Biochemist: The target is a bacteriocin immunity protein from Leuconostoc: MNSQKQQLWDNMSVLVTDNTLSEMEKEILGIANKALRGGLDEEMIAIDLKHELSFLSSNQPLSKNMGPFLTELSRLYLDYDRRDNMSI

The starting binder is an antibody Fv, numbered sequentially along each chain: VH: QVQLVQSGAEVKKPGASVKVSCKASGYDFTDYYINWVRQATGQGLEWMGWIDLDTGSTGYAQKFQGRVTMTRNTSISTAYMELSSLRSEDTAVYYCARLDYPFFRRYLAYWGQGTTVTVSS VL: QSVLTQPPSVSAAPGQKVTISCSGSSSIFGNFGVSWYQQLPGTAPKLLIYDNNKRASGIPDRFSGSKSGTSATLGITGLQTGDEADYYCGTRQSRSPAGGVFGGGTKLTVL

Backbone model:
């Protein structure tokens, strides 16, 4: 994992405790953070995290501090998409 | 091997509280959420809530808001569910289950054996 | 009543095939994976299928799952008397990725 990707995930671990985030945003980031600490593939976490935040944003505006995180997440993991058979 | 062992059966009167324990082994306790699920006699499974075992954060089903408290003691790998102001309708088997969700694909792979709670006057 | 609808019972003879349906709203089924649980008499539920069609570890391939639109299906072939149980579908609640919801359950009888 390159240093820009490592910094992204380090920023997420701080963002999980940001009390300006909604409860739903903190829950989504908390699940992703646990998956990352559990040693799961960060590329797969990124794909699912983009999906979850996109779904959440279609129902309500994201908090201001989520914007920079989502922008950087999307930039660093641009070419991945979610498919049922990708893990094969 | 992952194992969830729950406390024994409880008999309570209406208006009392019950606290059910769930001791986990075979994995890193704080790496997963615990869900609590109940089942009244002859009824289906009913989701009660979740606890993040690392932070202690919780989310409760609306039906149980104000009556349920989920806690944990990480030093003994044990989760707790306390239900207050008990009514006869709360008579059920109460289960803890580990939530597996590494990709938001939520499923309950490991269940405790269940704790029967009987509320009778 | 449950937000996920299952038939209350199904039955078939040993060796036959049965399907159990689970239906819900587009806001639930259109966005999330479905899991299936078997509950043998007097026991805790056991995971059979997760993420629509993936078998849990140790589950034989005569159990299968699928999802299309607002409906999911558990298929069981080569029915055995030991398959008599209650079967539940489950998925996450739309508002909470850690929260869940179950169907009302289906009693399978093997005659």

What is the site like?

Structural biologist: It is helical, with hydrophobic target residues such as I31 and F55 among charged ones. Heavy D52 and D54 face target K34, heavy F103 and F104 lie against target D48, and the light chain's CDR-L3 reaches target E27, I31 and E52. All structures and binding effects here are computed, not measured.

Biochemist: What does light P97E do?

Structural biologist: Predicted affinity falls steeply. This CDR-L3 proline rests against target E27 and I31, and the mutant cannot be placed reliably. Glutamate probably loosens the loop while bringing like charges together.

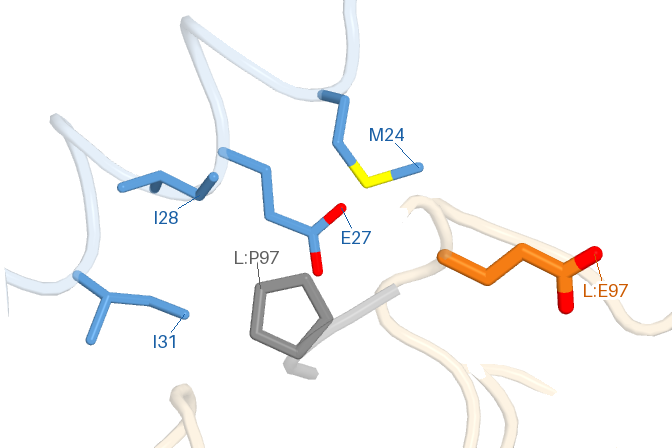
Light P97E overlaid on the earlier pose near target E27 and I31, with the old side chain gray, the new one orange and target residues blue. Only one of the repeated predictions is pictured each time, with dashes for its possible hydrogen bonds; the text goes by what most predictions agree on, which may be fewer bonds.

Biochemist: And light A98L?

Structural biologist: Predicted binding is improved, making this the running best. Alanine offers a backbone hydrogen bond to target E27, whereas leucine meets target I31, a hydrophobic pairing that plausibly explains the gain. Heavy R105 also picks up target M44, while heavy W50 leaves target E27.

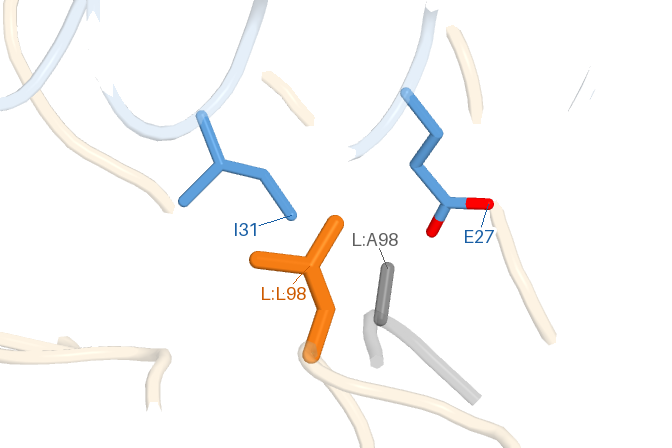
Light A98L beside target E27 and I31.

Biochemist: How about heavy D52S with light R92K/P97I?

Structural biologist: The combination is computed to be very unfavorable, with no dependable pose. Beforehand, heavy D52 and light R92 form salt bridges with target K34 and E52, respectively, and light P97 touches target I31. No single change can be blamed.

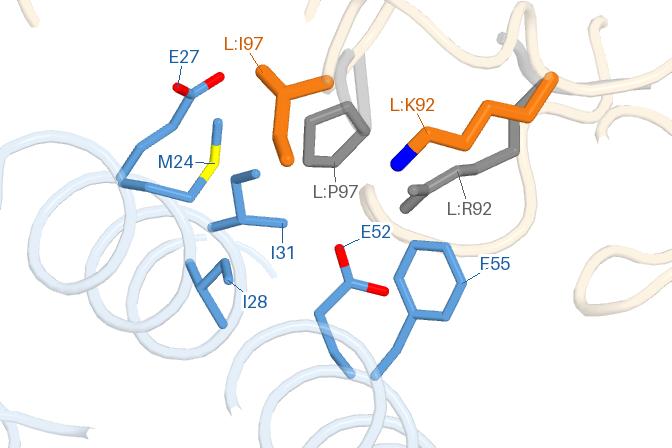
Light R92K/P97I on the earlier pose, with target E27, I31 and E52.

Biochemist: What comes of heavy Y101F with light R95N/G99S?

Structural biologist: Predicted affinity rises, and all three changes are kept. In CDR-H3, heavy F101 retains the tyrosine's packing against target L40, M44 and D48 but gives up its hydrogen bond to D48. Light R95 only grazes target M24, and neither new light residue makes a lasting contact. The contacts leave the gain unexplained.

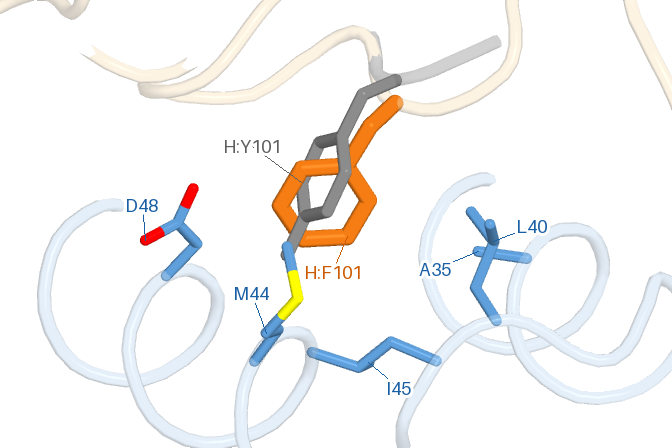
Heavy Y101F among target L40, M44 and D48.

Biochemist: And light S94T?

Structural biologist: It is predicted to diminish binding greatly. The serine merely brushes target F55, yet the mutant has no convincing pose. A branched side chain might disturb the shape of CDR-L3.

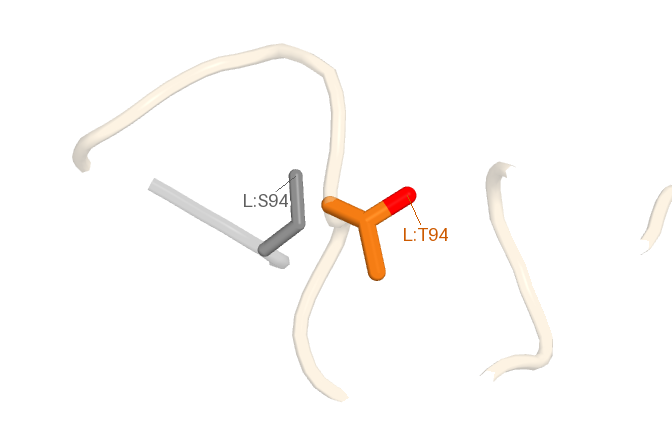
Light S94T on the earlier pose, with no target residue near enough to draw.

Biochemist: What about light R92Y?

Structural biologist: Predicted binding is sharply reduced, and the placement becomes uncertain. Arginine forms a salt bridge with target E52, which neutral tyrosine cannot reproduce, a likely cause of the loss.

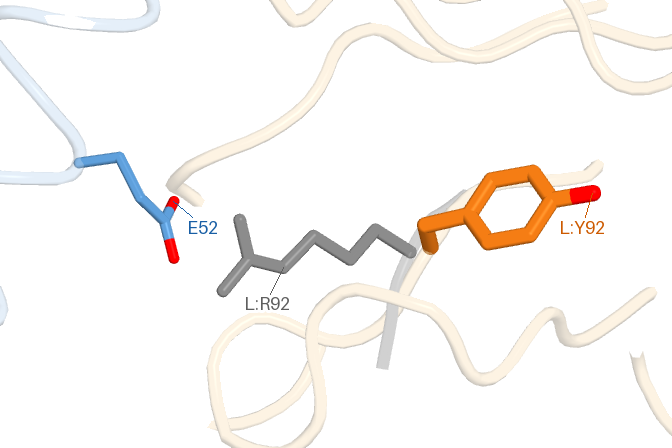
Light R92Y overlaid on the earlier pose beside target E52.

Biochemist: How does heavy F103V/A109G with light N31R fare?

Structural biologist: Predicted affinity falls a long way, and no reliable complex emerges. Heavy F103 lies against target I28, I31, A32, D48 and E52, while the other two positions lack stable contacts. Losing the ring may matter, but this mutant does not isolate it.

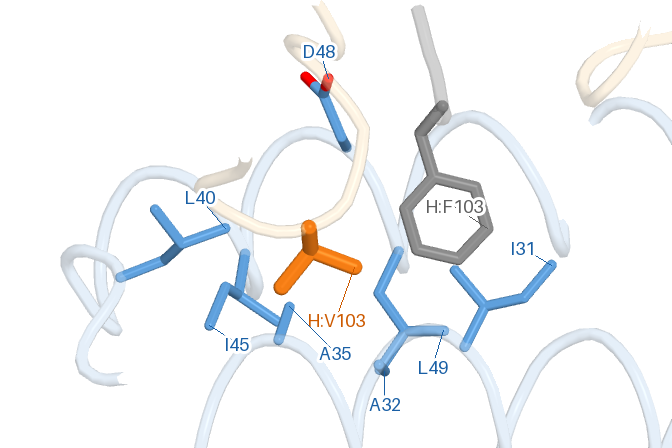
Heavy F103V on the earlier pose, near target I31, A32 and D48.

Biochemist: And heavy D54L/F103Y/R105Y?

Structural biologist: That is computed to be highly unfavorable. In the running best, heavy D54 skims target K34 and R37, heavy F103 packs broadly, and heavy R105 pairs with target D48. The mutant's pose is unresolved, so the removed charges and the hydroxyl added at heavy 103 are only suspects.

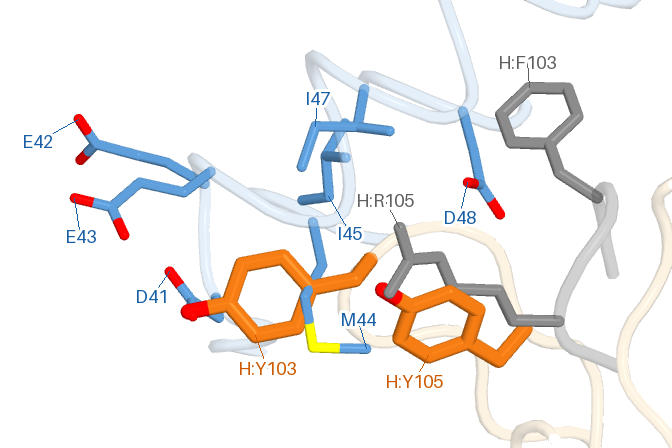
Heavy F103Y/R105Y on the earlier pose, near target M44, I45 and D48.

Biochemist: What happens with heavy D28T/F103G and light G33A?

Structural biologist: Predicted binding is essentially unchanged, so the running best stands. Glycine gives up the ring's packing and only grazes target L40 and D48; the other changed positions have no steady contacts. The binder shifts, bringing heavy F104 onto target I28 and I31 and heavy W50 onto target E27. That may offset the missing ring and the packing lost by heavy F101 and P102.

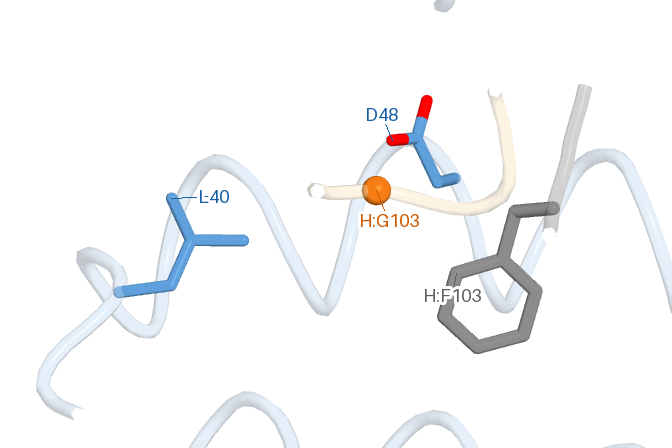
Heavy F103G near target L40 and D48, with the old binder overlaid on the new pose.

Biochemist: And heavy F103L alone?

Structural biologist: Predicted affinity falls markedly, leaving no trustworthy pose. Leucine may fit the flat ring's place around target I31 and A32 poorly, yet be too bulky to allow the rearrangement seen with glycine.

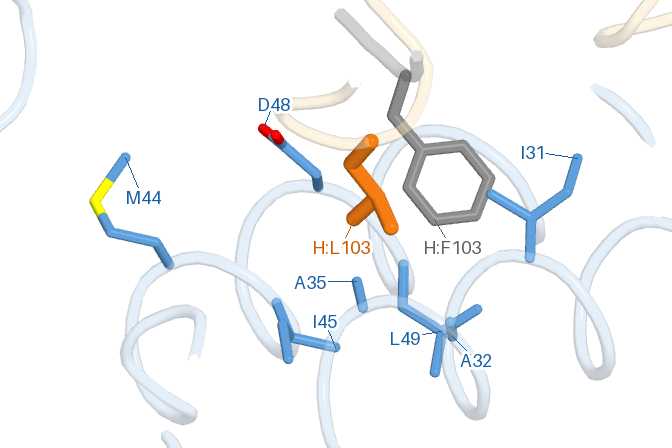
Heavy F103L among target I31, A32 and D48.

Biochemist: What does light L98P do?

Structural biologist: It is predicted to diminish binding severely, and the binder cannot be positioned with confidence. Proline removes the leucine that covers target I31, and probably also strains the loop backbone.

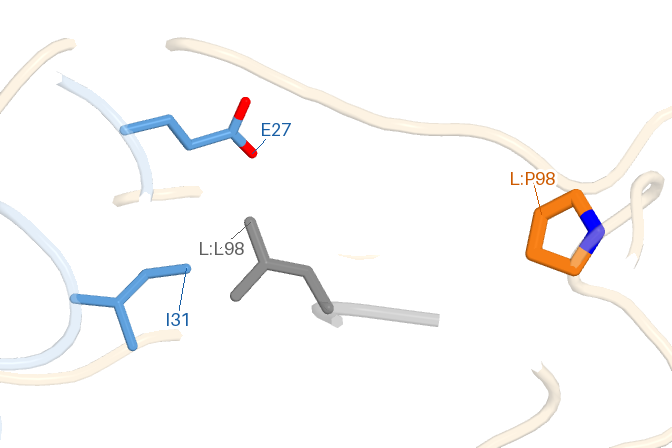
Light L98P on the earlier pose beside target E27 and I31.

Biochemist: How about heavy D28T/P102I/F103V?

Structural biologist: This set is predicted to boost binding and becomes the running best. Heavy 102 trades packing on target I31 for a glancing touch of M44, heavy V103 sits against target M44, I45 and D48, and heavy 28 stays off the interface. As the pose shifts, heavy F101 moves from target L40 and D48 to I31, heavy F104 gains target I28, and heavy W50 regains target E27, although heavy D31 loses its salt bridge to target R37. The same valine appears in a much poorer mutant, so its effect probably depends on its companions.

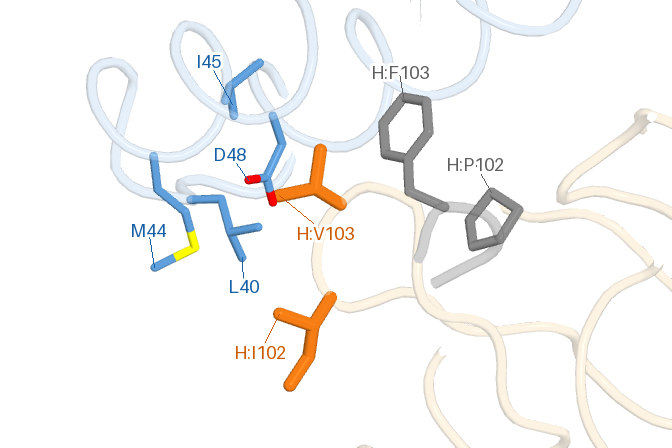
Heavy P102I/F103V near target M44, I45 and D48, with the old binder overlaid on the new pose.

Biochemist: And heavy V103G from there?

Structural biologist: Predicted affinity rises, and the glycine is carried forward. Valine's packing gives way to faint contacts with target I31, D48 and R83. Meanwhile heavy I102 reaches target R83, and light N31 and F32 settle against target F55. The benefit seems indirect, with a smaller, more flexible residue letting others approach.

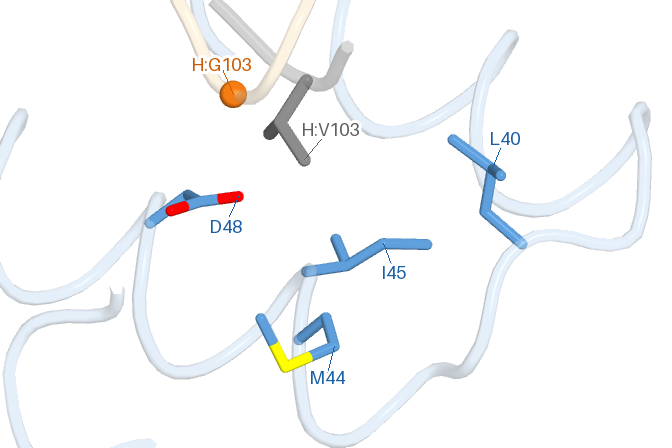
Heavy V103G beside target M44, I45 and D48.

Biochemist: What about heavy D31Y with light S96Y/L98R?

Structural biologist: Predicted binding is greatly reduced, with no credible pose. In the running best, heavy D31 again pairs with target R37, light S96 hydrogen-bonds to target E27, and light L98 lies against target E27 and I31. Each change alters well-matched chemistry, so any could contribute.

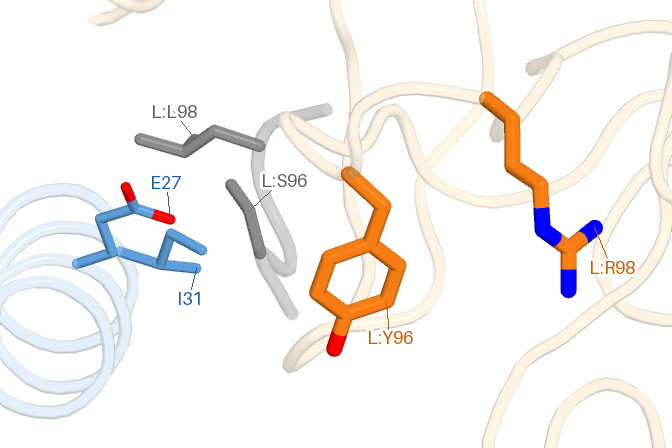
Light S96Y/L98R on the earlier pose near target E27 and I31.

Biochemist: And heavy Y33D/W50T with light R92K?

Structural biologist: Together they are computed to be strongly unfavorable. Heavy 33 goes from packing against target I31 and K34 to scarcely reaching K34, heavy 50 loses target E27, and light 92 switches its salt bridge from target E52 to E27. The shifted pose gains some CDR-H3 contacts but breaks the bonds from heavy T30 and D52 to target K34. Removing two aromatic rings may undermine that side of the interface.

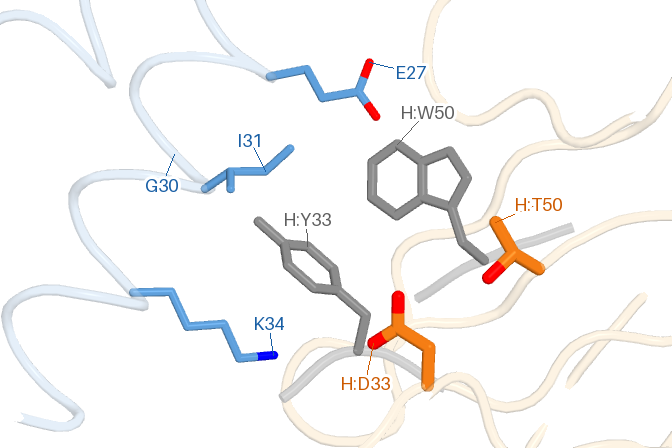
Heavy Y33D/W50T with target E27, I31 and K34.

Biochemist: What does light N31R do by itself?

Structural biologist: Predicted affinity falls sharply. Arginine keeps the contact with target F55 and adds a salt bridge to target E52. However, heavy Y33 and F101 come off target I31, and heavy I102 leaves target R83. The new bridge and added packing at target A32 and A35 apparently cannot compensate.

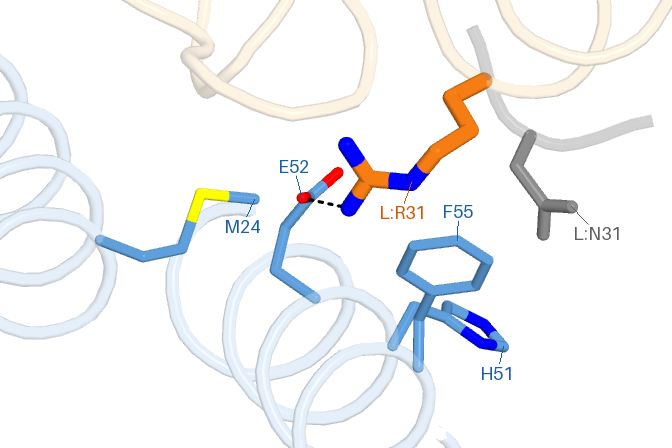
Light N31R near target E52 and F55.

Biochemist: And heavy Y33F?

Structural biologist: Predicted binding is about the same, and the change is not kept. Phenylalanine retains target I31 and K34 and adds E27 and G30. The pose shifts, gaining contacts such as heavy W50 with target E23 but losing others, including light S96's hydrogen bond to target E27. The hydroxyl appears dispensable.

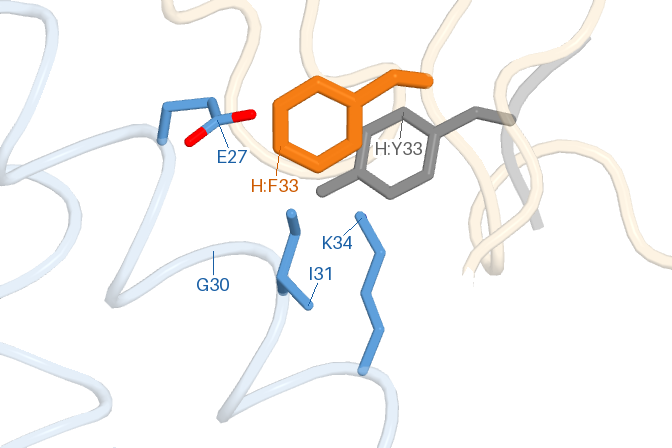
Heavy Y33F against target E27, G30, I31 and K34.

Biochemist: Which design is best overall?

Structural biologist: The one carrying heavy D28T/Y101F/P102I/F103G and light R95N/A98L/G99S, whose predicted binding is far better than the start's: VH: QVQLVQSGAEVKKPGASVKVSCKASGYTFTDYYINWVRQATGQGLEWMGWIDLDTGSTGYAQKFQGRVTMTRNTSISTAYMELSSLRSEDTAVYYCARLDFIGFRRYLAYWGQGTTVTVSS VL: QSVLTQPPSVSAAPGQKVTISCSGSSSIFGNFGVSWYQQLPGTAPKLLIYDNNKRASGIPDRFSGSKSGTSATLGITGLQTGDEADYYCGTRQSNSPLSGVFGGGTKLTVL

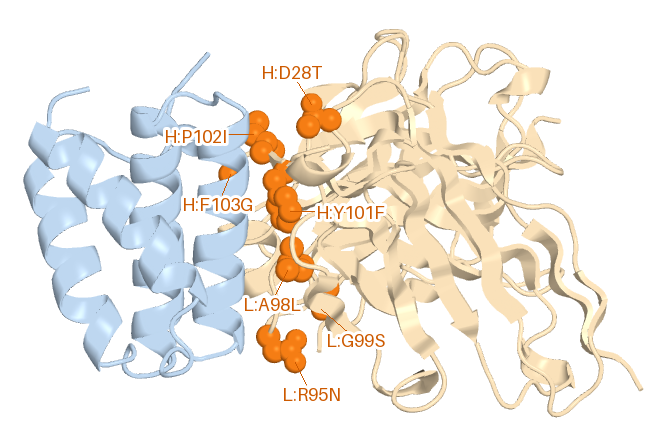
The final complex, with the target pale blue, the binder pale orange and side chains that differ from the start as orange spheres.

Biochemist: So what does this target want from a binder?

Structural biologist: The predictions favor hydrophobic cover around target I31, from aromatic rings at heavy 33, 101 and 104 together with light P97 and L98. Polar partners surround that core: heavy D31, D52 and D54 for target K34 and R37, light S96 for target E27, and light R92 for target E52. Heavy W50 adds packing at target E27, as light N31 and F32 do at target F55. At heavy 103, glycine is favored once neighboring rings take over the packing.

They disfavor glutamate at light 97, proline at light 98, threonine at light 94, tyrosine at light 92, and a simple swap of phenylalanine for leucine at heavy 103. They also argue against gaining a salt bridge, as light N31R does, at the expense of packing around target I31.